Tuning a nanobody against the PLAT domain of human inactive pancreatic lipase-related protein 1

Our target was this PLAT domain: WRYGVSITLSGRTATGQIKVALFGNKGNTHQYSIFRGILKPGSTHSYEFDAKLDVGTIEKVKFLWNNNVINPTLPKVGATKITVQKGEEKTVYNFCSEDTVREDTLLTLTPC

The binder, a nanobody, started out as: EVQLLESGGGEVQPGGSLRLSCAASGFTFSLSIMSWYRQAPGKQREWVSVIDFLGNADYAESVKGRFTISRDNAKNTLYLQMSSLRAEDTAVYYCARSRSSNPEEPPDSWGQGTLVTVKP

Computed backbone of the complex, before any changes:
């Protein structure tokens, strides 16, 4: 099953990678790495992946980030919006949050 | 089978404009992340622009403000509007399908290219 993901970042600038997992009424995906590099607030990052299962109707998205280097300021990163496009159905799902998280902390985004 | 066919290349004077097109088939175009690359004679292929399935676009610094990427999902067609062309824009331009909007990640499919020549 094909999924397209677009993430708009928030919080503070950091270096690292961002990951998401999709949670639906029929199942969940594992975490997919969407982007690695400089995580700038307001930037948009997009990725397309094939999941082995259909999650059904997407109910939430879980986001996390982590770094490969020391961040001495202990920044928090989040996503104001994550948009998911589900393959053959051309269905678009929007998920929002106002929160930010430290590295390796899950952020849950809910429908908006 | 993924197929990407570029068209619209040609010769143009400095300061001129061209519009490149890429006809796509063999995949769900409306979900795709699409890119333009170019290769000047004797140089490595370089990233020019990317557009995601929502229409969010990004550009290499050397073309920002002069080039516009767009897509028509109903026609399965990717476009590159090039304006204020310079001699350094002379290259073969390639349409590509990417898995990521990150230009550091290589595309998974390429077209055969269309030549753009900017001559005085």

The site lay mostly on the target's strands. It took in the stretch from Thr44 to Asp50, with Ile34, Phe35 and Arg36 nearby, along with Arg2, Gly4, Val5, Ser6, Thr83, Gln85 and a loop carrying Gly87 and Glu88. Numbering runs sequentially along each chain and follows no antibody scheme.

Every structure here was predicted and every binding outcome inferred from those predictions, with nothing measured. Each step altered the working design, the best so far, and only improvements were carried forward.

We began with S30T in CDR1, a variant predicted to engage the target about as strongly as the starting design. Serine and threonine alike only grazed target Gln85. Binder Thr28 picked up a contact with target Glu88, but Ser30 stayed.

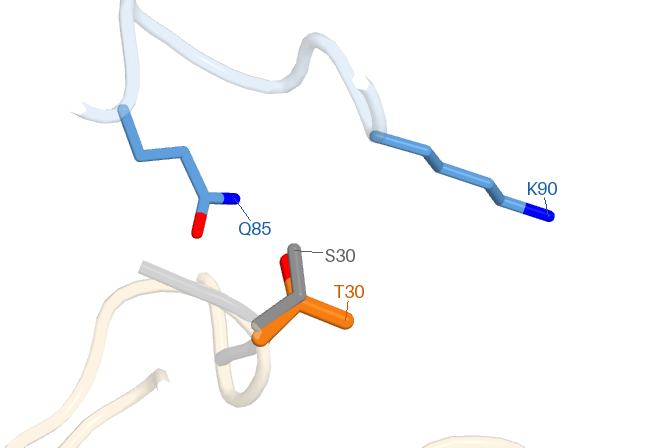
S30T near target Gln85 and Lys90, with the old side chain gray, the new one orange and target residues blue. The close-ups each come from a single predicted structure, whose polar contacts are dashed; only those that persist from model to model count as bonds in the text.

When S100F was applied in CDR3, predicted binding stayed about flat. Ser100 had rested against target Tyr47, and the larger phenylalanine reached Ile34 too. However, binder Asp52 lost its hydrogen bond to target Ser6, and binder Asn56 left target Thr44, so gains and losses may have cancelled.

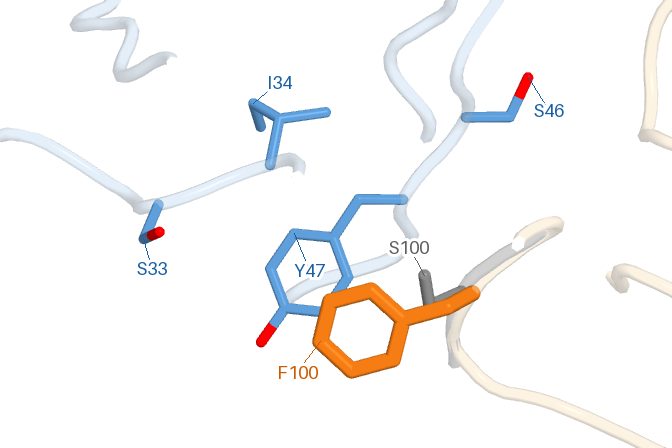
S100F with target Ser33, Ile34, Ser46 and Tyr47.

Variant F53S/S101L showed a large loss in predicted affinity. Binder Phe53 had covered target Gly4, Val5 and Gln85, while binder Ser101 had hydrogen-bonded to the backbone of target Ser46. Afterwards the binder could not be placed reliably. Glycine leaves room for a ring to lie against a strand, which serine would fill poorly, and leucine has no hydroxyl to offer, so either change could have been responsible.

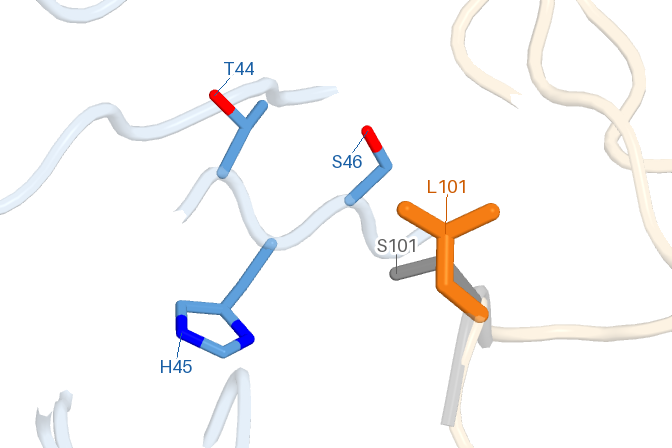
S101L with target Thr44, His45 and Ser46.

For S32G/S101T, the computed result was a gain in binding, and both changes were kept. Thr101 preserved serine's bonds to target Ser46, and position 32 still only brushed target Glu48. Binder Arg97 gained a salt bridge to Glu48, although contacts with target Ser6 and Thr44 went. Threonine suits an extended backbone and glycine may have let CDR1 settle, but this step could not separate them.

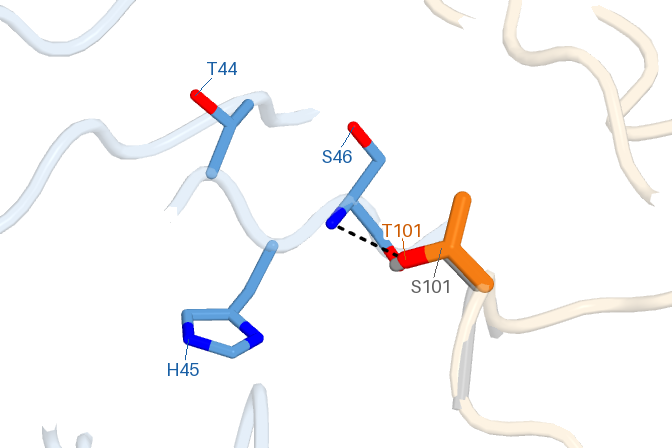
S101T beside target Thr44, His45 and Ser46.

Basically, A57T/S98L pushed predicted binding far downward, leaving no dependable model of the complex. Binder Ala57 had made no steady contact and Ser98 had scarcely reached target Glu48, so the contacts did not explain the loss.

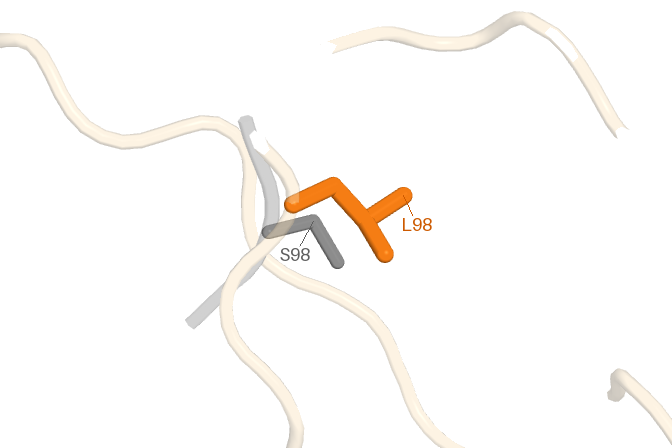
S98L, with no target residue close enough to draw.

The E104R variant was modelled to engage the target about as strongly as the working design. Neither side chain held a steady contact, which may be why reversing the charge mattered little. Elsewhere, binder Arg99 gained a salt bridge to target Glu48, while binder Leu31 lost touch with target Arg2.

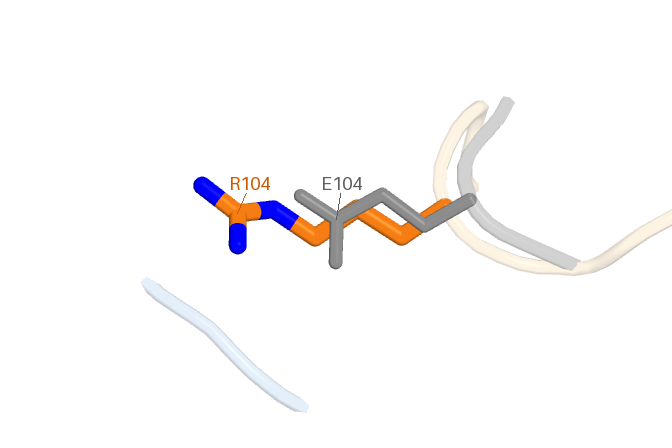
E104R, with no target residue within drawing range.

When S30T was applied again, now alongside Gly32 and Thr101, predicted binding went up slightly, and Thr30 was kept. It still only skimmed target Gln85, and no new contact accounted for the small gain.

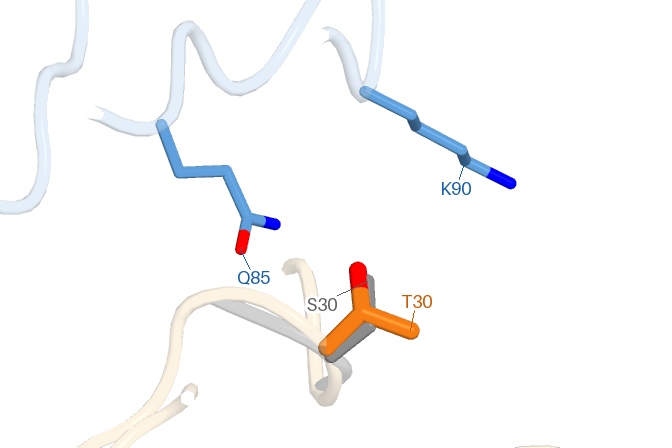
S30T with target Gln85 and Lys90.

Variant T30S/S98E showed a large loss in computed affinity, and its placement became uncertain. Restoring Ser30 merely undid a slight gain, which pointed to Glu98. Binder Ser98 had sat at the edge of target Glu48, so a second carboxylate there may have been repelled.

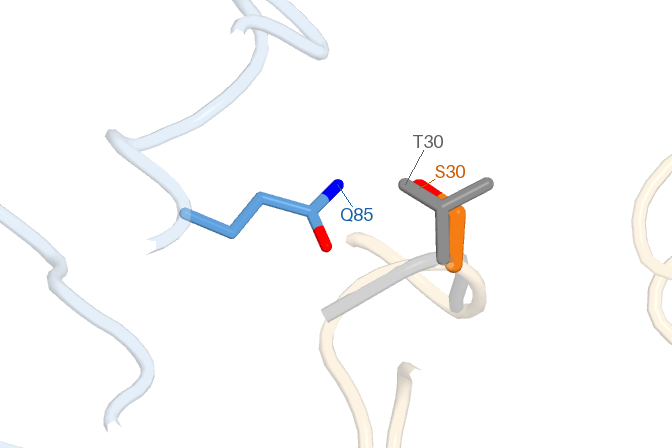
T30S with target Gln85.

For T28W/L31Y, predicted binding came out roughly level with the working design. Binder Thr28 had hydrogen-bonded to target Arg2, whereas tryptophan lay against target Gly87, Glu88 and Lys90. Replacing Leu31 with tyrosine kept target Gln85 but traded Arg2 and Gly87 for Lys90. The bigger rings apparently redistributed contacts without net benefit.

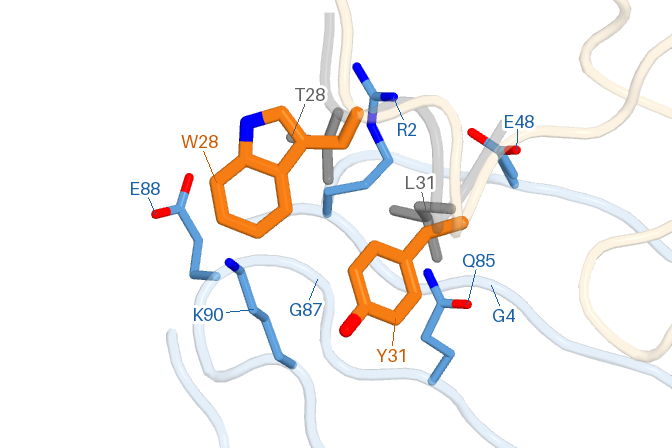
T28W/L31Y with target residues including Arg2, Gln85, Gly87, Glu88 and Lys90.

E104R, retried with Thr30 present, moved predicted binding essentially nowhere. Unlike glutamate, the arginine just reached target Arg36 and Gly37, and binder Asn102 gained a hydrogen bond to the Arg36 backbone. Glu104 nevertheless stayed.

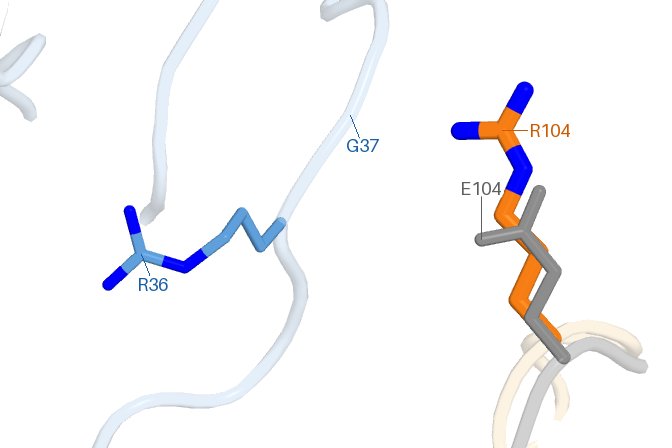
E104R near target Arg36 and Gly37.

The R97N/R99M variant was predicted to engage the target far less strongly than the working design. Both binder arginines had formed salt bridges with target Glu48, and Arg99 with Asp50 too. With neutral replacements, no convincing bound arrangement emerged. Pairing with those acids probably outweighed the cost of sitting near the target's positive Arg2.

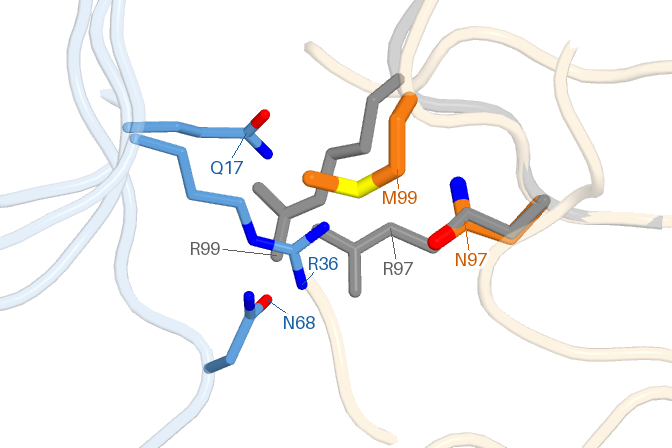
R97N/R99M, with the old binder laid onto the new pose and target Gln17, Arg36 and Asn68 drawn.

When T101S was applied, modelled binding stayed about flat, so Thr101 remained. Serine made the same bonds to target Ser46. Threonine's methyl group thus seemed dispensable, suggesting that Gly32 had contributed more to their earlier joint gain.

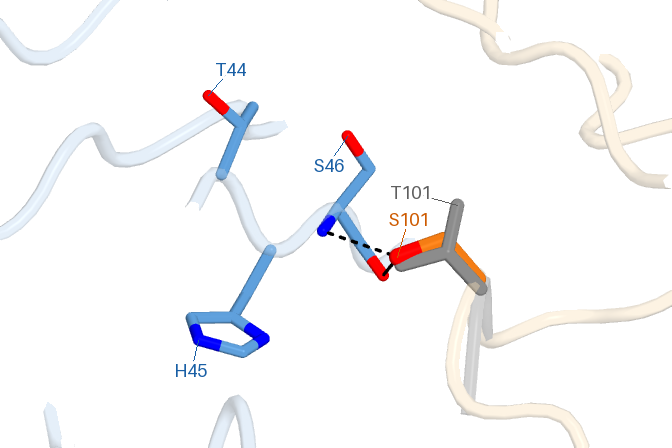
T101S with target Thr44, His45 and Ser46.

Variant R99Y showed a loss in predicted affinity. Tyrosine kept the backbone hydrogen bond to target Glu48 and leaned against that residue, but the salt bridges to Glu48 and Asp50 disappeared. This single change argued that the charge at binder position 99 mattered.

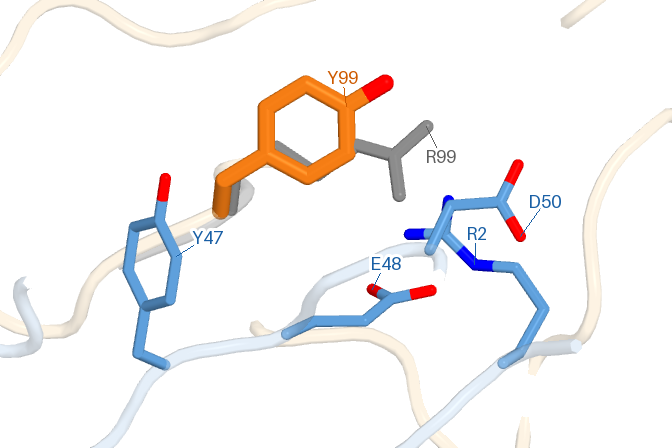
R99Y with target Arg2, Tyr47, Glu48 and Asp50.

For I33Q/N102V, the result was a large loss in predicted binding, with no trustworthy placement. Binder Ile33 had lain against target Ser46 and Tyr47, and binder Asn102 against target Phe35. Glutamine may have been too polar for the first spot, or branched valine a poor fit for the second.

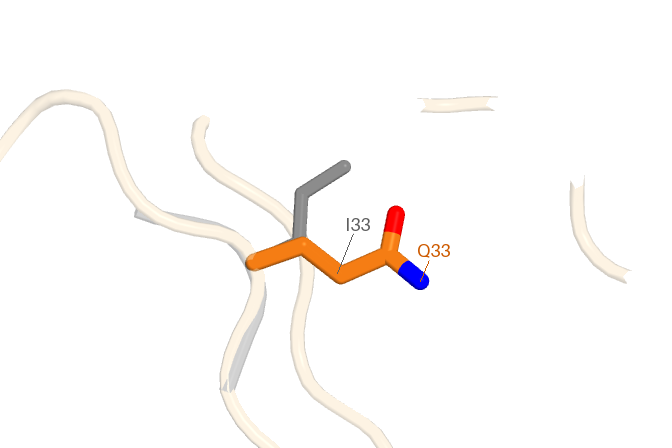
I33Q, with the old binder laid onto the new pose and no target residue close enough to draw.

Basically, A57T/S98K pushed predicted binding upward, and both changes joined the working design. Position 57 still made no steady contact, and Lys98, like serine, only grazed target Glu48. Thr57 had also been in the much poorer Leu98 variant, so the contrast probably came from position 98. Lysine may suit this acidic neighborhood at a distance, where glutamate would be repelled and leucine might disturb the loop.

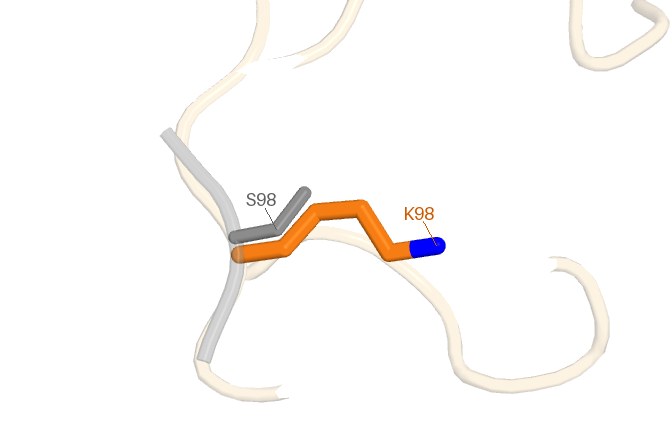
S98K, with no target residue near enough to show.

The T101S/D108L variant was predicted to engage the target less strongly than the working design. Ser101 kept the bonds to target Ser46, and position 108 had no steady contact either way, yet binder Arg99 lost its salt bridge to target Asp50. Since T101S alone had been neutral earlier, Leu108 was the likelier cause, perhaps by shifting CDR3.

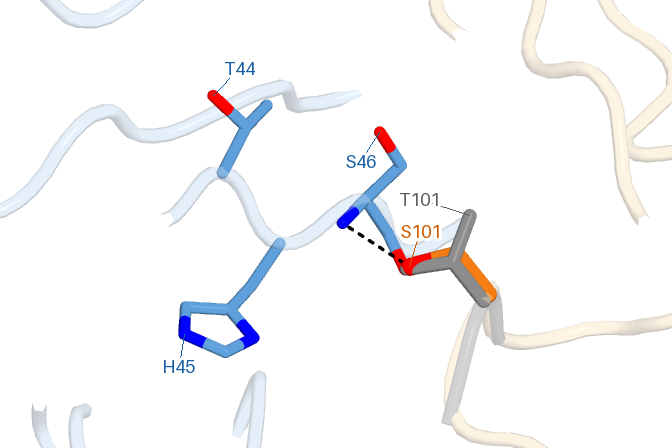
T101S beside target Thr44, His45 and Ser46.

When D58N/E104R was applied, predicted binding went up, and both changes were kept. Neither position held a steady target contact before or after, so contacts offered no explanation. E104R alone had twice been neutral, leaving Asn58, the combination or the newer background as possible sources.

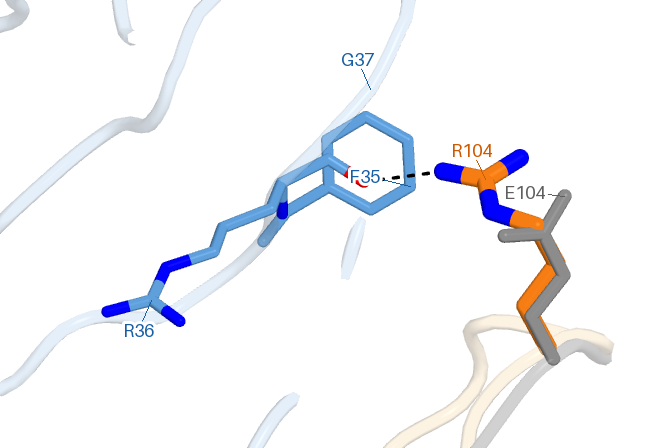
E104R with target Phe35, Arg36 and Gly37.

That left S30T/S32G/A57T/D58N/S98K/S101T/E104R as the best design overall. It was predicted to bind far better than the start, although confidence in its modelled interface was only moderate.

Its sequence was: EVQLLESGGGEVQPGGSLRLSCAASGFTFTLGIMSWYRQAPGKQREWVSVIDFLGNTNYAESVKGRFTISRDNAKNTLYLQMSSLRAEDTAVYYCARKRSTNPREPPDSWGQGTLVTVKP

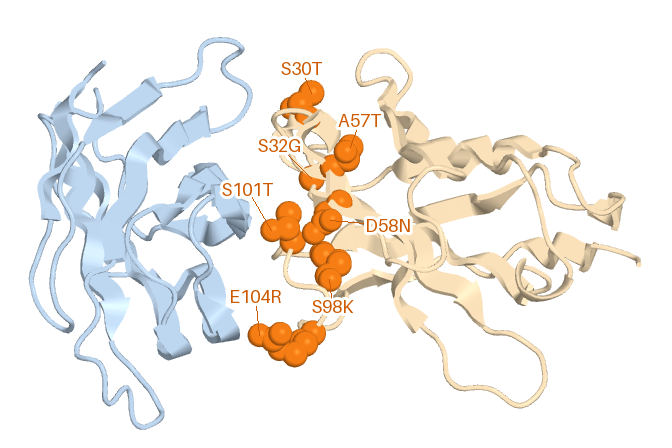
The whole final complex, with the target pale blue, the binder pale orange and side chains that differ from the start as orange spheres.

So what did this target want? The predictions favored positive charge facing its Glu48 and Asp50, with binder Arg97 and Arg99 forming salt bridges and Lys98 nearby. They favored backbone pairing from binder positions 99 and 101 to target Glu48 and Ser46, with serine or threonine at 101. Around these, the best design retained hydrophobic Leu31, Ile33 and Phe53 against the target's strands and Asn102 against its Phe35, though none was tested alone. Glycine at binder position 32 probably helped too.

Extra aromatic bulk at binder positions 28, 31 and 100 brought no predicted benefit. The predictions argued against neutralizing the arginines or putting glutamate or leucine at 98, and, less certainly because the changes came in pairs, against polar replacements for Ile33 or Phe53 and hydrophobic ones at 101, 102 or 108.